# Mutating an antibody Fv against a sulfur carrier protein

The target was the molybdopterin synthase sulfur carrier subunit from a Pseudomonadota bacterium.

Target sequence: MMGKVNVRFFANLKDLAGTDSLDFEIKDNMTVKEFVSKLLNELPALKAMMEQRRVFISINQEMAQNDDIIKDGDEIGLLPPFSGG

Starting Fv, numbered sequentially along each chain: VH: EVQLQESGPSLVKPSQTLSLTCSVTGDSVASSSWSWIRKFPGNKLEYMGYILKSGILYYHPSLKSRISITRDTSKNQHYLQLSSVTTEDTATYYCANLELEYWGEGTLVTVSA VL: DIVLTQSPATLSVTPGDSVSLSCRASQSVDNRLHWYQQKSHESPRLLIKYASQSVSGIPSRFSGSGSGTDFTLSINSVETEDFGMYFCQQSFTVSPTFGGGTKLEIK

Computed backbone of the complex, before any changes:
């Protein structure tokens, strides 16, 4: 059975995605790492950005690690890396 | 100029909740991202967590079950709560901005019976 | 977590010596490595950001180099006010970490 998450784009990632958010289909017990791979394959506009810059992932308003599990109904945030000078 | 100051108890008993306040002047708490750091006896630093401008949180995995970082924009303050403390939580606690450019003075918290 | 290994743990020097402090990351952190000084009874002070960028108000005798996994903080002609702890810190991941520190002490 497939699950669904809401993906929110922060800062300049909104412009690259062309939206503030979208619904994205996932499989049960998908890791953050697997989610990023699926997202890049399905949204090529983001692939160029992520190859040039890293993005950070949040799950339900909390920063996430690559091995964290994404579940049906989660809110997934995509954030740019911390600014620097 | 941004200035930060920690306040709260200097002595906490085991099993209690440690509560600290960071008061911010020269910047708005709502417009920036903020961090808590502690320094153990023996000069070891731990990045405890942060709250981003967006409200998104990070907590160190070893603390995740016991830590809460919050903010009150009307008071221009952000807060640290650490529950179920033990003597191993004895440390000097610092608030800082996310980039660690501005640090509070630090407050020593001793956990002792 | 990314582990930052600082060496040496203690460095004993005479004022006027020039020294190098090492920070090695367990995986690449690009240039997202920062250096802090902490003297006794003081809060940490940012010395160098992004591996090698100077910070306003920090004496020019402090400089940083490196990228990826190997980083160096250099102090040219150590002054008596420089003794204390030195920490590296990475901001490359969502989970920032500090090195274990190097104590710079008078010989």

Nothing was measured here: all structures and outcomes were computed predictions.

## The surface around target M63 and F82

The first design changed heavy-chain I to Y at position 56 and L to I at position 98. I56 had packed against target F10, S58, Q61, E62, M63 and L79, and L98 against target F82. Predicted affinity fell. I98 kept its contact and Y56 hydrogen-bonded to target E75, but Y56 left E62 and heavy-chain S54 left F10. The ring may have been too bulky.

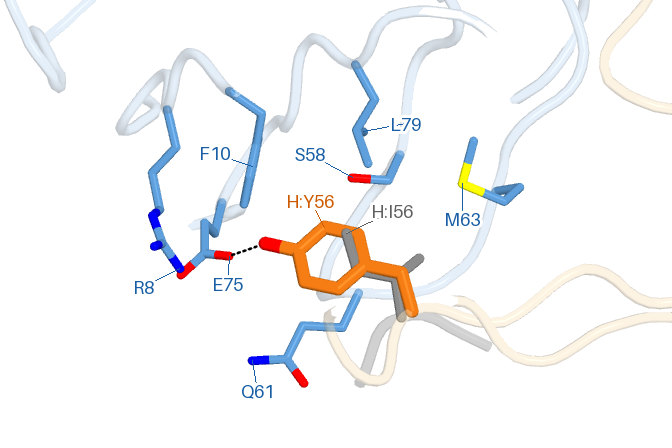
Heavy-chain I to Y at position 56 near target F10, M63 and E75, with the old side chain gray, the new orange and the target blue. Only one of the repeated predictions is pictured each time, with dashes for its possible hydrogen bonds; the discussion ignores those that don't recur across predictions.

Next came heavy-chain Y to F at position 50 and L to G at position 52. Y50 had rested on target M63 and F82, while L52 grazed those and L79. The design ranked far worse. With no reliable placement of the antibody, contacts could not show whether the lost hydroxyl or the flexible glycine mattered more.

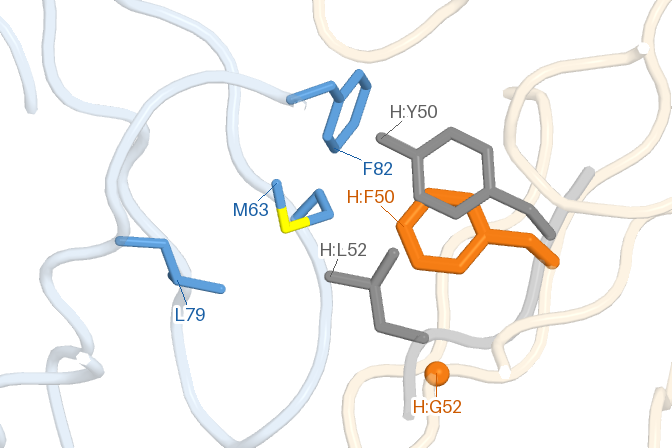
Heavy-chain Y to F at position 50 and L to G at position 52, overlaid on the earlier pose near target M63, L79 and F82.

Light-chain V to Y at position 94 replaced a residue touching target F56 and M63. Computed binding went down. Tyrosine kept both partners, reached target L79, P80 and F82, and hydrogen-bonded to the P80 backbone, so contacts alone did not explain the loss.

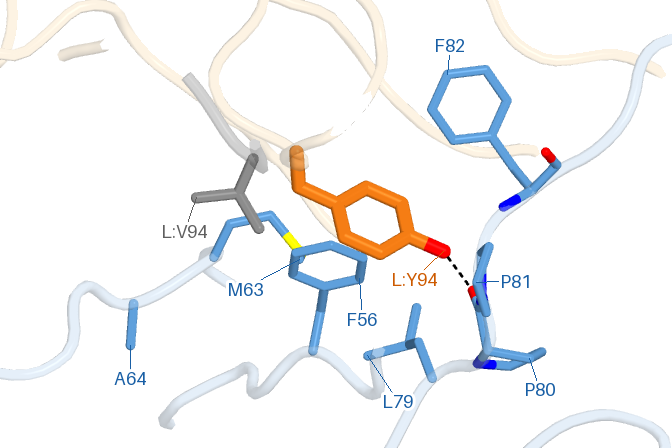
Light-chain V to Y at position 94 near target F56, M63, P80 and F82.

## Target Q61, E62 and R54

Heavy-chain L to H at position 57 was paired with light-chain F to Y at position 92. L57 had made backbone-to-backbone hydrogen bonds with target Q61 and M63, and F92 had lain against target R54. Predicted affinity rose, making this the running best. Those contacts survived, while H57 added packing on target E62 and a hydrogen bond to the Q61 backbone, and the Y92 backbone bonded to R54. Either mutation could have helped.

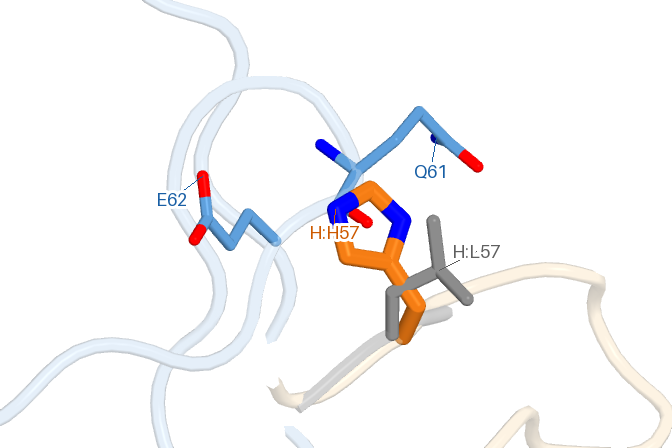
Heavy-chain L to H at position 57 beside target Q61 and E62.

## The target's C-terminal tail

Light-chain N to D at position 31 and Q to S at position 53 altered two residues that only brushed target G85. Predicted binding was essentially unchanged, and neither was kept. Neither replacement touched the target consistently, suggesting that these positions were peripheral.

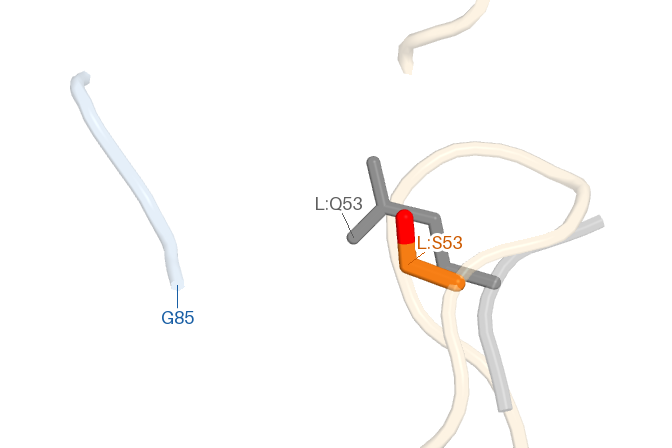
Light-chain Q to S at position 53 near target G85.

Light-chain S to R at position 91 replaced a residue in faint contact with target F82. Predicted affinity decreased sharply. Arginine found no stable partner and the antibody shifted on the target, perhaps because a long, charged side chain lacked room.

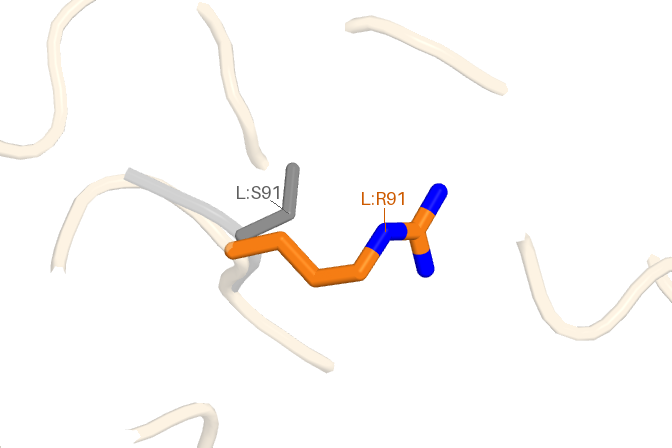
Light-chain S to R at position 91, with the old binder overlaid on the new pose.

Heavy-chain Y to L at position 58 came with light-chain R to S at position 32. Y58 had contacted target M63, while R32 hydrogen-bonded to the backbone of target F82 and G84, despite lying near the target's positive R54. The design ranked worse. L58 still met M63, but S32 only skimmed R54, and light-chain Y50 lost target G85. Losing hold of the tail may have outweighed any relief from charge repulsion.

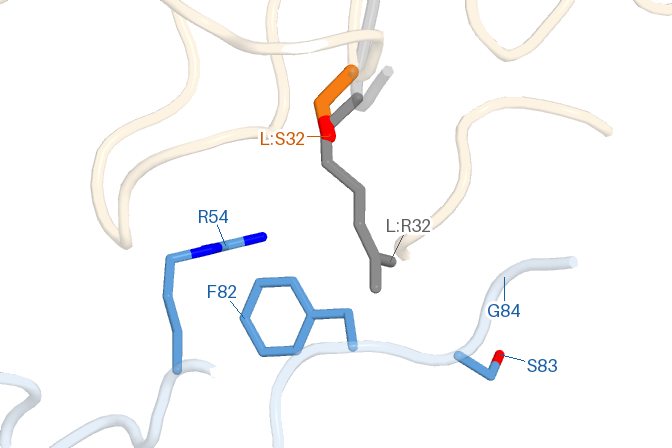
Light-chain R to S at position 32 near target R54, F82 and G84.

Light-chain Y to K at position 50 replaced a tyrosine that hydrogen-bonded to the target S83 backbone and covered G84 and G85. Computed binding went down steeply, and no dependable pose emerged. A flat ring probably suited the exposed glycine backbone better than flexible lysine did.

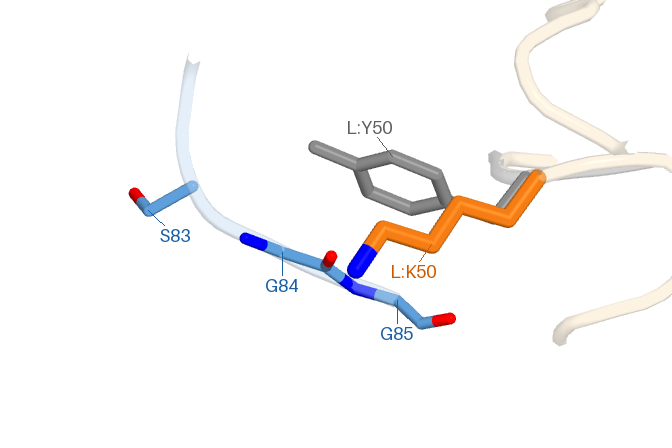
Light-chain Y to K at position 50, overlaid on the earlier pose beside target S83, G84 and G85.

## CDR-H2 and the loops around it

Heavy-chain S to P at position 54 changed a residue lying against target F10. Predicted affinity increased, and proline joined the running best. It touched the same F10, although light-chain Y50 lost target G85. Proline may have stiffened the loop or offered the phenyl ring a less polar surface.

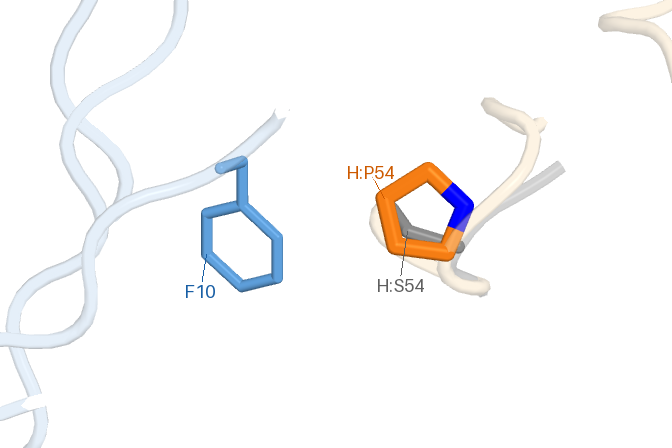
Heavy-chain S to P at position 54 beside target F10.

Heavy-chain I to F at position 56 accompanied light-chain Y to Q at position 92. I56 had occupied the patch around target F10, M63 and L79, and Y92 had leaned on target R54. Predicted binding was greatly reduced. F56 lost target E62, and Q92 kept the backbone hydrogen bond to R54 without the packing. Crowding at 56 and the missing ring at 92 were both plausible causes.

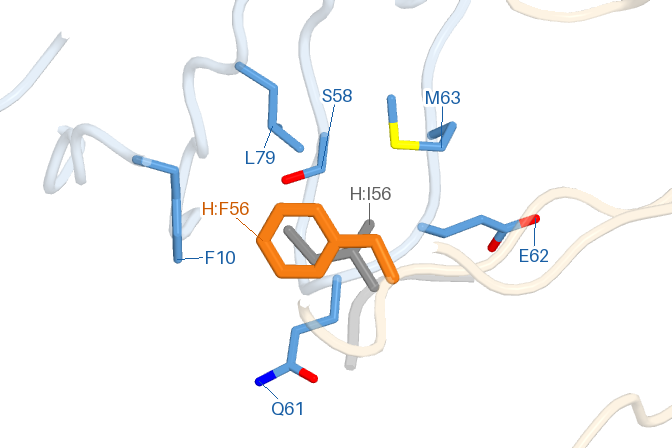
Heavy-chain I to F at position 56 near target F10, M63 and L79.

Another design combined light-chain Y to F at position 92, against target R54, with P to F at position 96, which had no lasting contact. It ranked worse. F92 retained both R54 interactions and F96 reached target F82, leaving the decline unexplained by contacts.

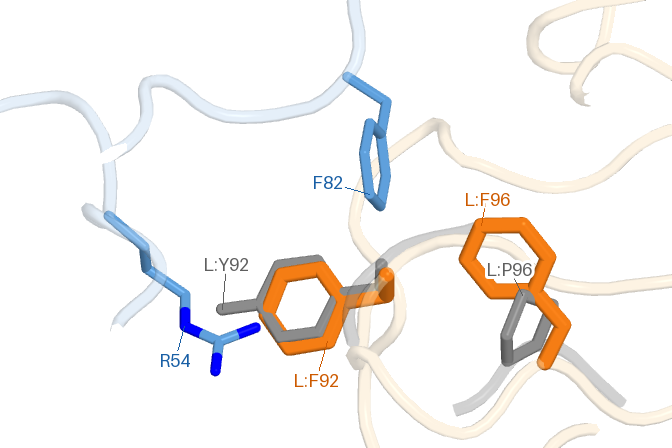
Light-chain Y to F at position 92 and P to F at position 96 near target R54 and F82.

Heavy-chain Y to I at position 50 was tried with light-chain R to L at position 32. Y50 had packed against target M63 and F82, and R32 sat near target R54. Predicted affinity fell a long way. The complex could not be modelled with confidence, though this second failure involving heavy-chain Y50 suggested that the tyrosine mattered.

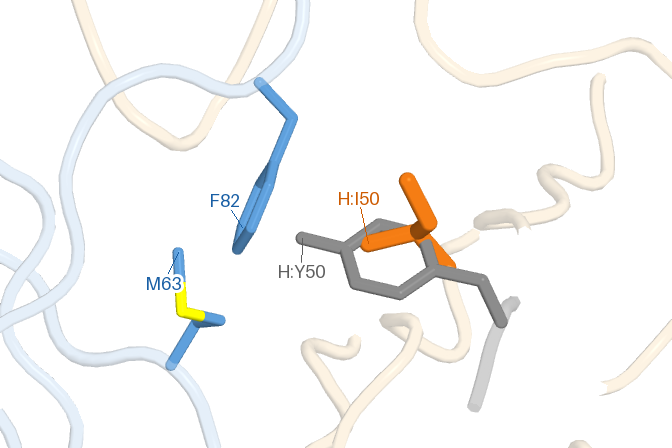
Heavy-chain Y to I at position 50 near target M63 and F82.

Heavy-chain L to I at position 52 and E to D at position 99 followed. L52 had contacted target M63, and E99 had grazed target S83. Computed binding went down. I52 met target F82 instead of M63, while D99 remained marginal. The altered branching at 52 may have disturbed the fit.

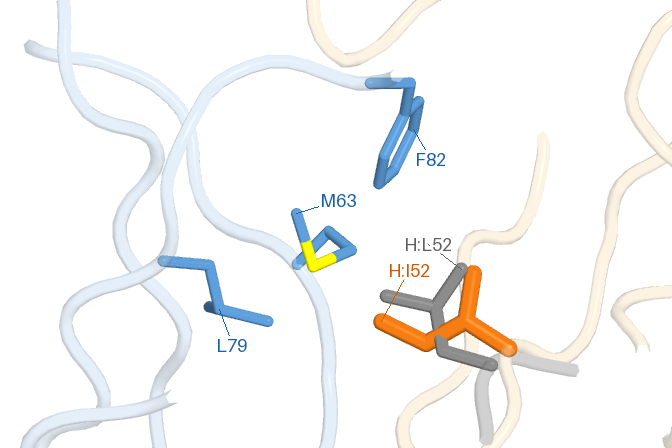
Heavy-chain L to I at position 52 near target M63, L79 and F82.

## The target segment from F56 to Q65

Heavy-chain H to I at position 57 replaced a residue bonded to target Q61 and M63 and resting on E62. The design ranked about the same, so histidine stayed. Isoleucine kept only the backbone-to-backbone hydrogen bonds, suggesting that histidine's extra contacts were dispensable.

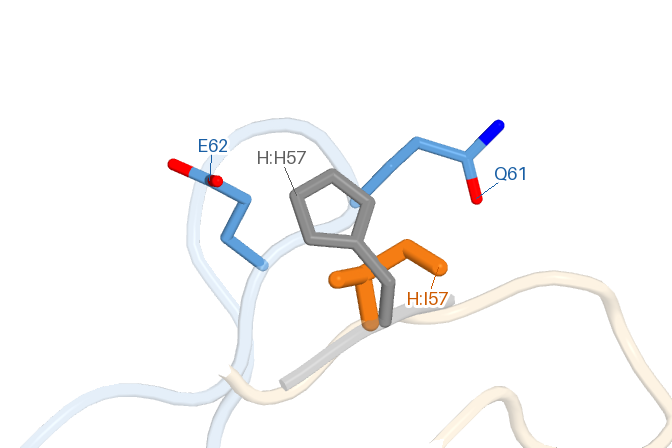
Heavy-chain H to I at position 57 beside target Q61 and E62.

Heavy-chain I to T at position 56 and E to N at position 99 changed, respectively, the residue spanning target F10, M63 and L79 and the one brushing target S83. Predicted affinity decreased greatly. T56 lost target F10, S58 and L79, while N99 gained target G84 and G85. Threonine was probably too small and polar for the hydrophobic patch, although its effect was not isolated.

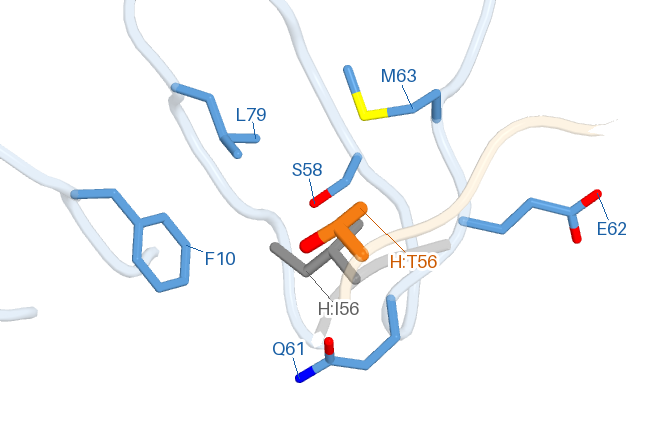
Heavy-chain I to T at position 56 near target F10, S58 and L79.

Heavy-chain I to L at position 56, on that same patch, was paired with light-chain Y to G at position 92, against target R54. Predicted binding was reduced. L56 kept every partner except target E62, whereas G92 lost R54 and just reached target F56. The missing ring or leucine's different shape could have been responsible.

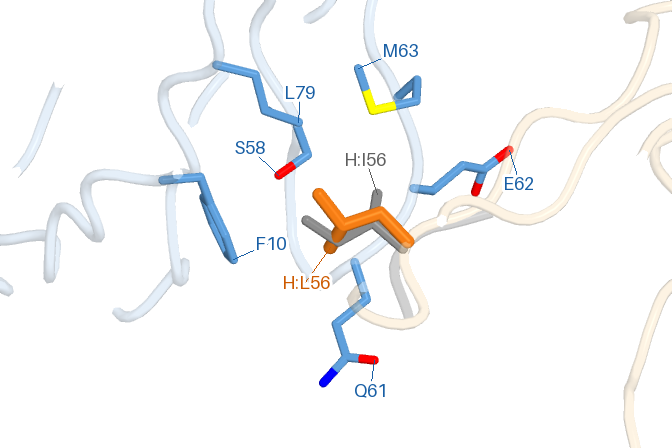
Heavy-chain I to L at position 56 near target F10, E62 and M63.

## CDR-L3 and CDR-H2

Light-chain P to S at position 96 altered a residue with no consistent target partner. Predicted affinity fell. Serine had no steady partner either, so proline may have served by holding CDR-L3 in shape.

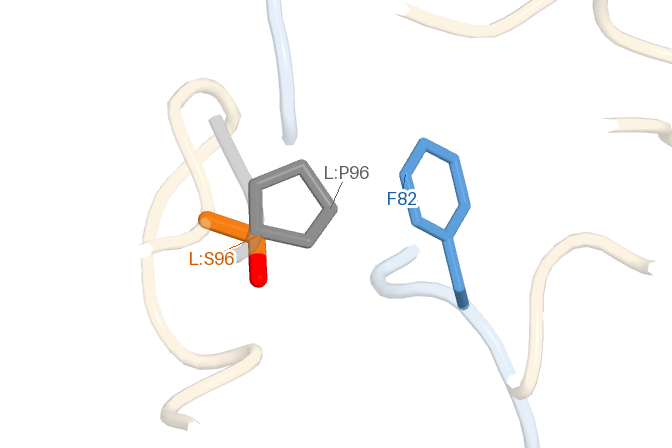
Light-chain P to S at position 96 near target F82.

Heavy-chain H to Y at position 57 was combined with light-chain V to Y at position 94. H57 had engaged target Q61, E62 and M63, and V94 had touched target F56 and M63. Computed binding went up, giving a new running best. Y57 kept the backbone pairing and packed against Q61 and E62, while Y94 added target A64 and Q65. Elsewhere, light-chain Y50 gained packing on target S83, light-chain S95 lost its hydrogen bond to Q65, and heavy-chain L52 and I56 lost M63 and E62, respectively.

Tried alone earlier, Y94 had reached toward target P80 and ranked worse. The gain here may therefore have come from Y57, from the different placement of Y94, or from both.

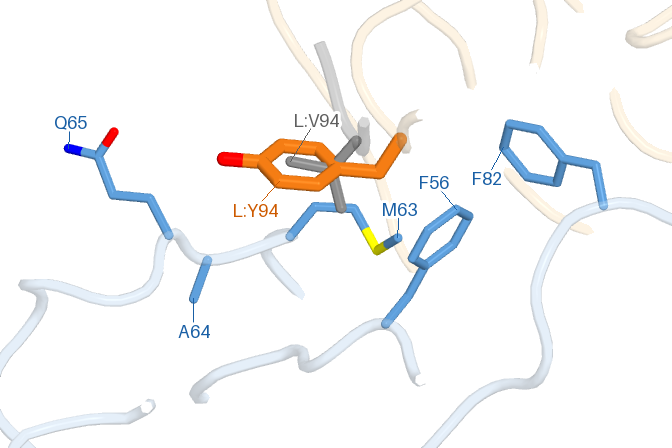
Light-chain V to Y at position 94 near target F56, M63, A64 and Q65.

## The interface as a whole

That design was the best overall, ranking far better than the start with a confidently predicted interface. It carried heavy-chain P54 and Y57 and light-chain Y92 and Y94.

Final sequence: VH: EVQLQESGPSLVKPSQTLSLTCSVTGDSVASSSWSWIRKFPGNKLEYMGYILKPGIYYYHPSLKSRISITRDTSKNQHYLQLSSVTTEDTATYYCANLELEYWGEGTLVTVSA VL: DIVLTQSPATLSVTPGDSVSLSCRASQSVDNRLHWYQQKSHESPRLLIKYASQSVSGIPSRFSGSGSGTDFTLSINSVETEDFGMYFCQQSYTYSPTFGGGTKLEIK

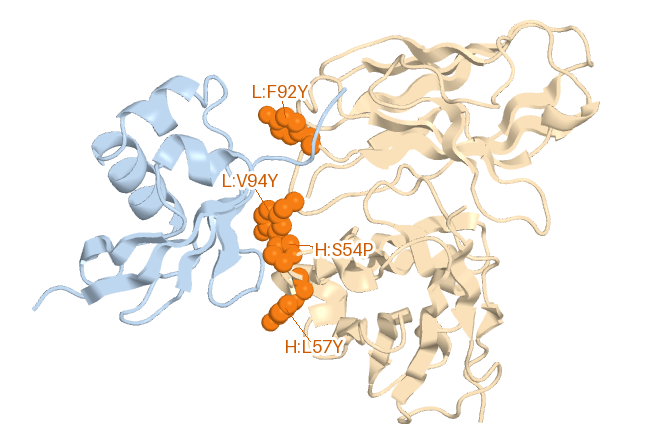
The whole final complex, with the target pale blue, the binder pale orange and side chains differing from the start as orange spheres.

The predictions favored closely fitted hydrophobic cover for target F10, M63, L79 and F82, supplied by heavy-chain Y50, P54, I56, Y58 and L98. Beside it, they favored backbone pairing from heavy-chain position 57 to target Q61 and M63, with heavy-chain K64 retaining a salt bridge to target E62. On the light chain, they favored Y50 and R32 for the target's tail, an aromatic residue at 92 against target R54, and Y94 only in the design that also had heavy-chain Y57.

They disfavored light-chain lysine at 50, arginine at 91 and loss of proline at 96. Every design replacing heavy-chain Y50, L52 or I56 also ranked worse, arguing for keeping those residues, although each such design carried a second mutation.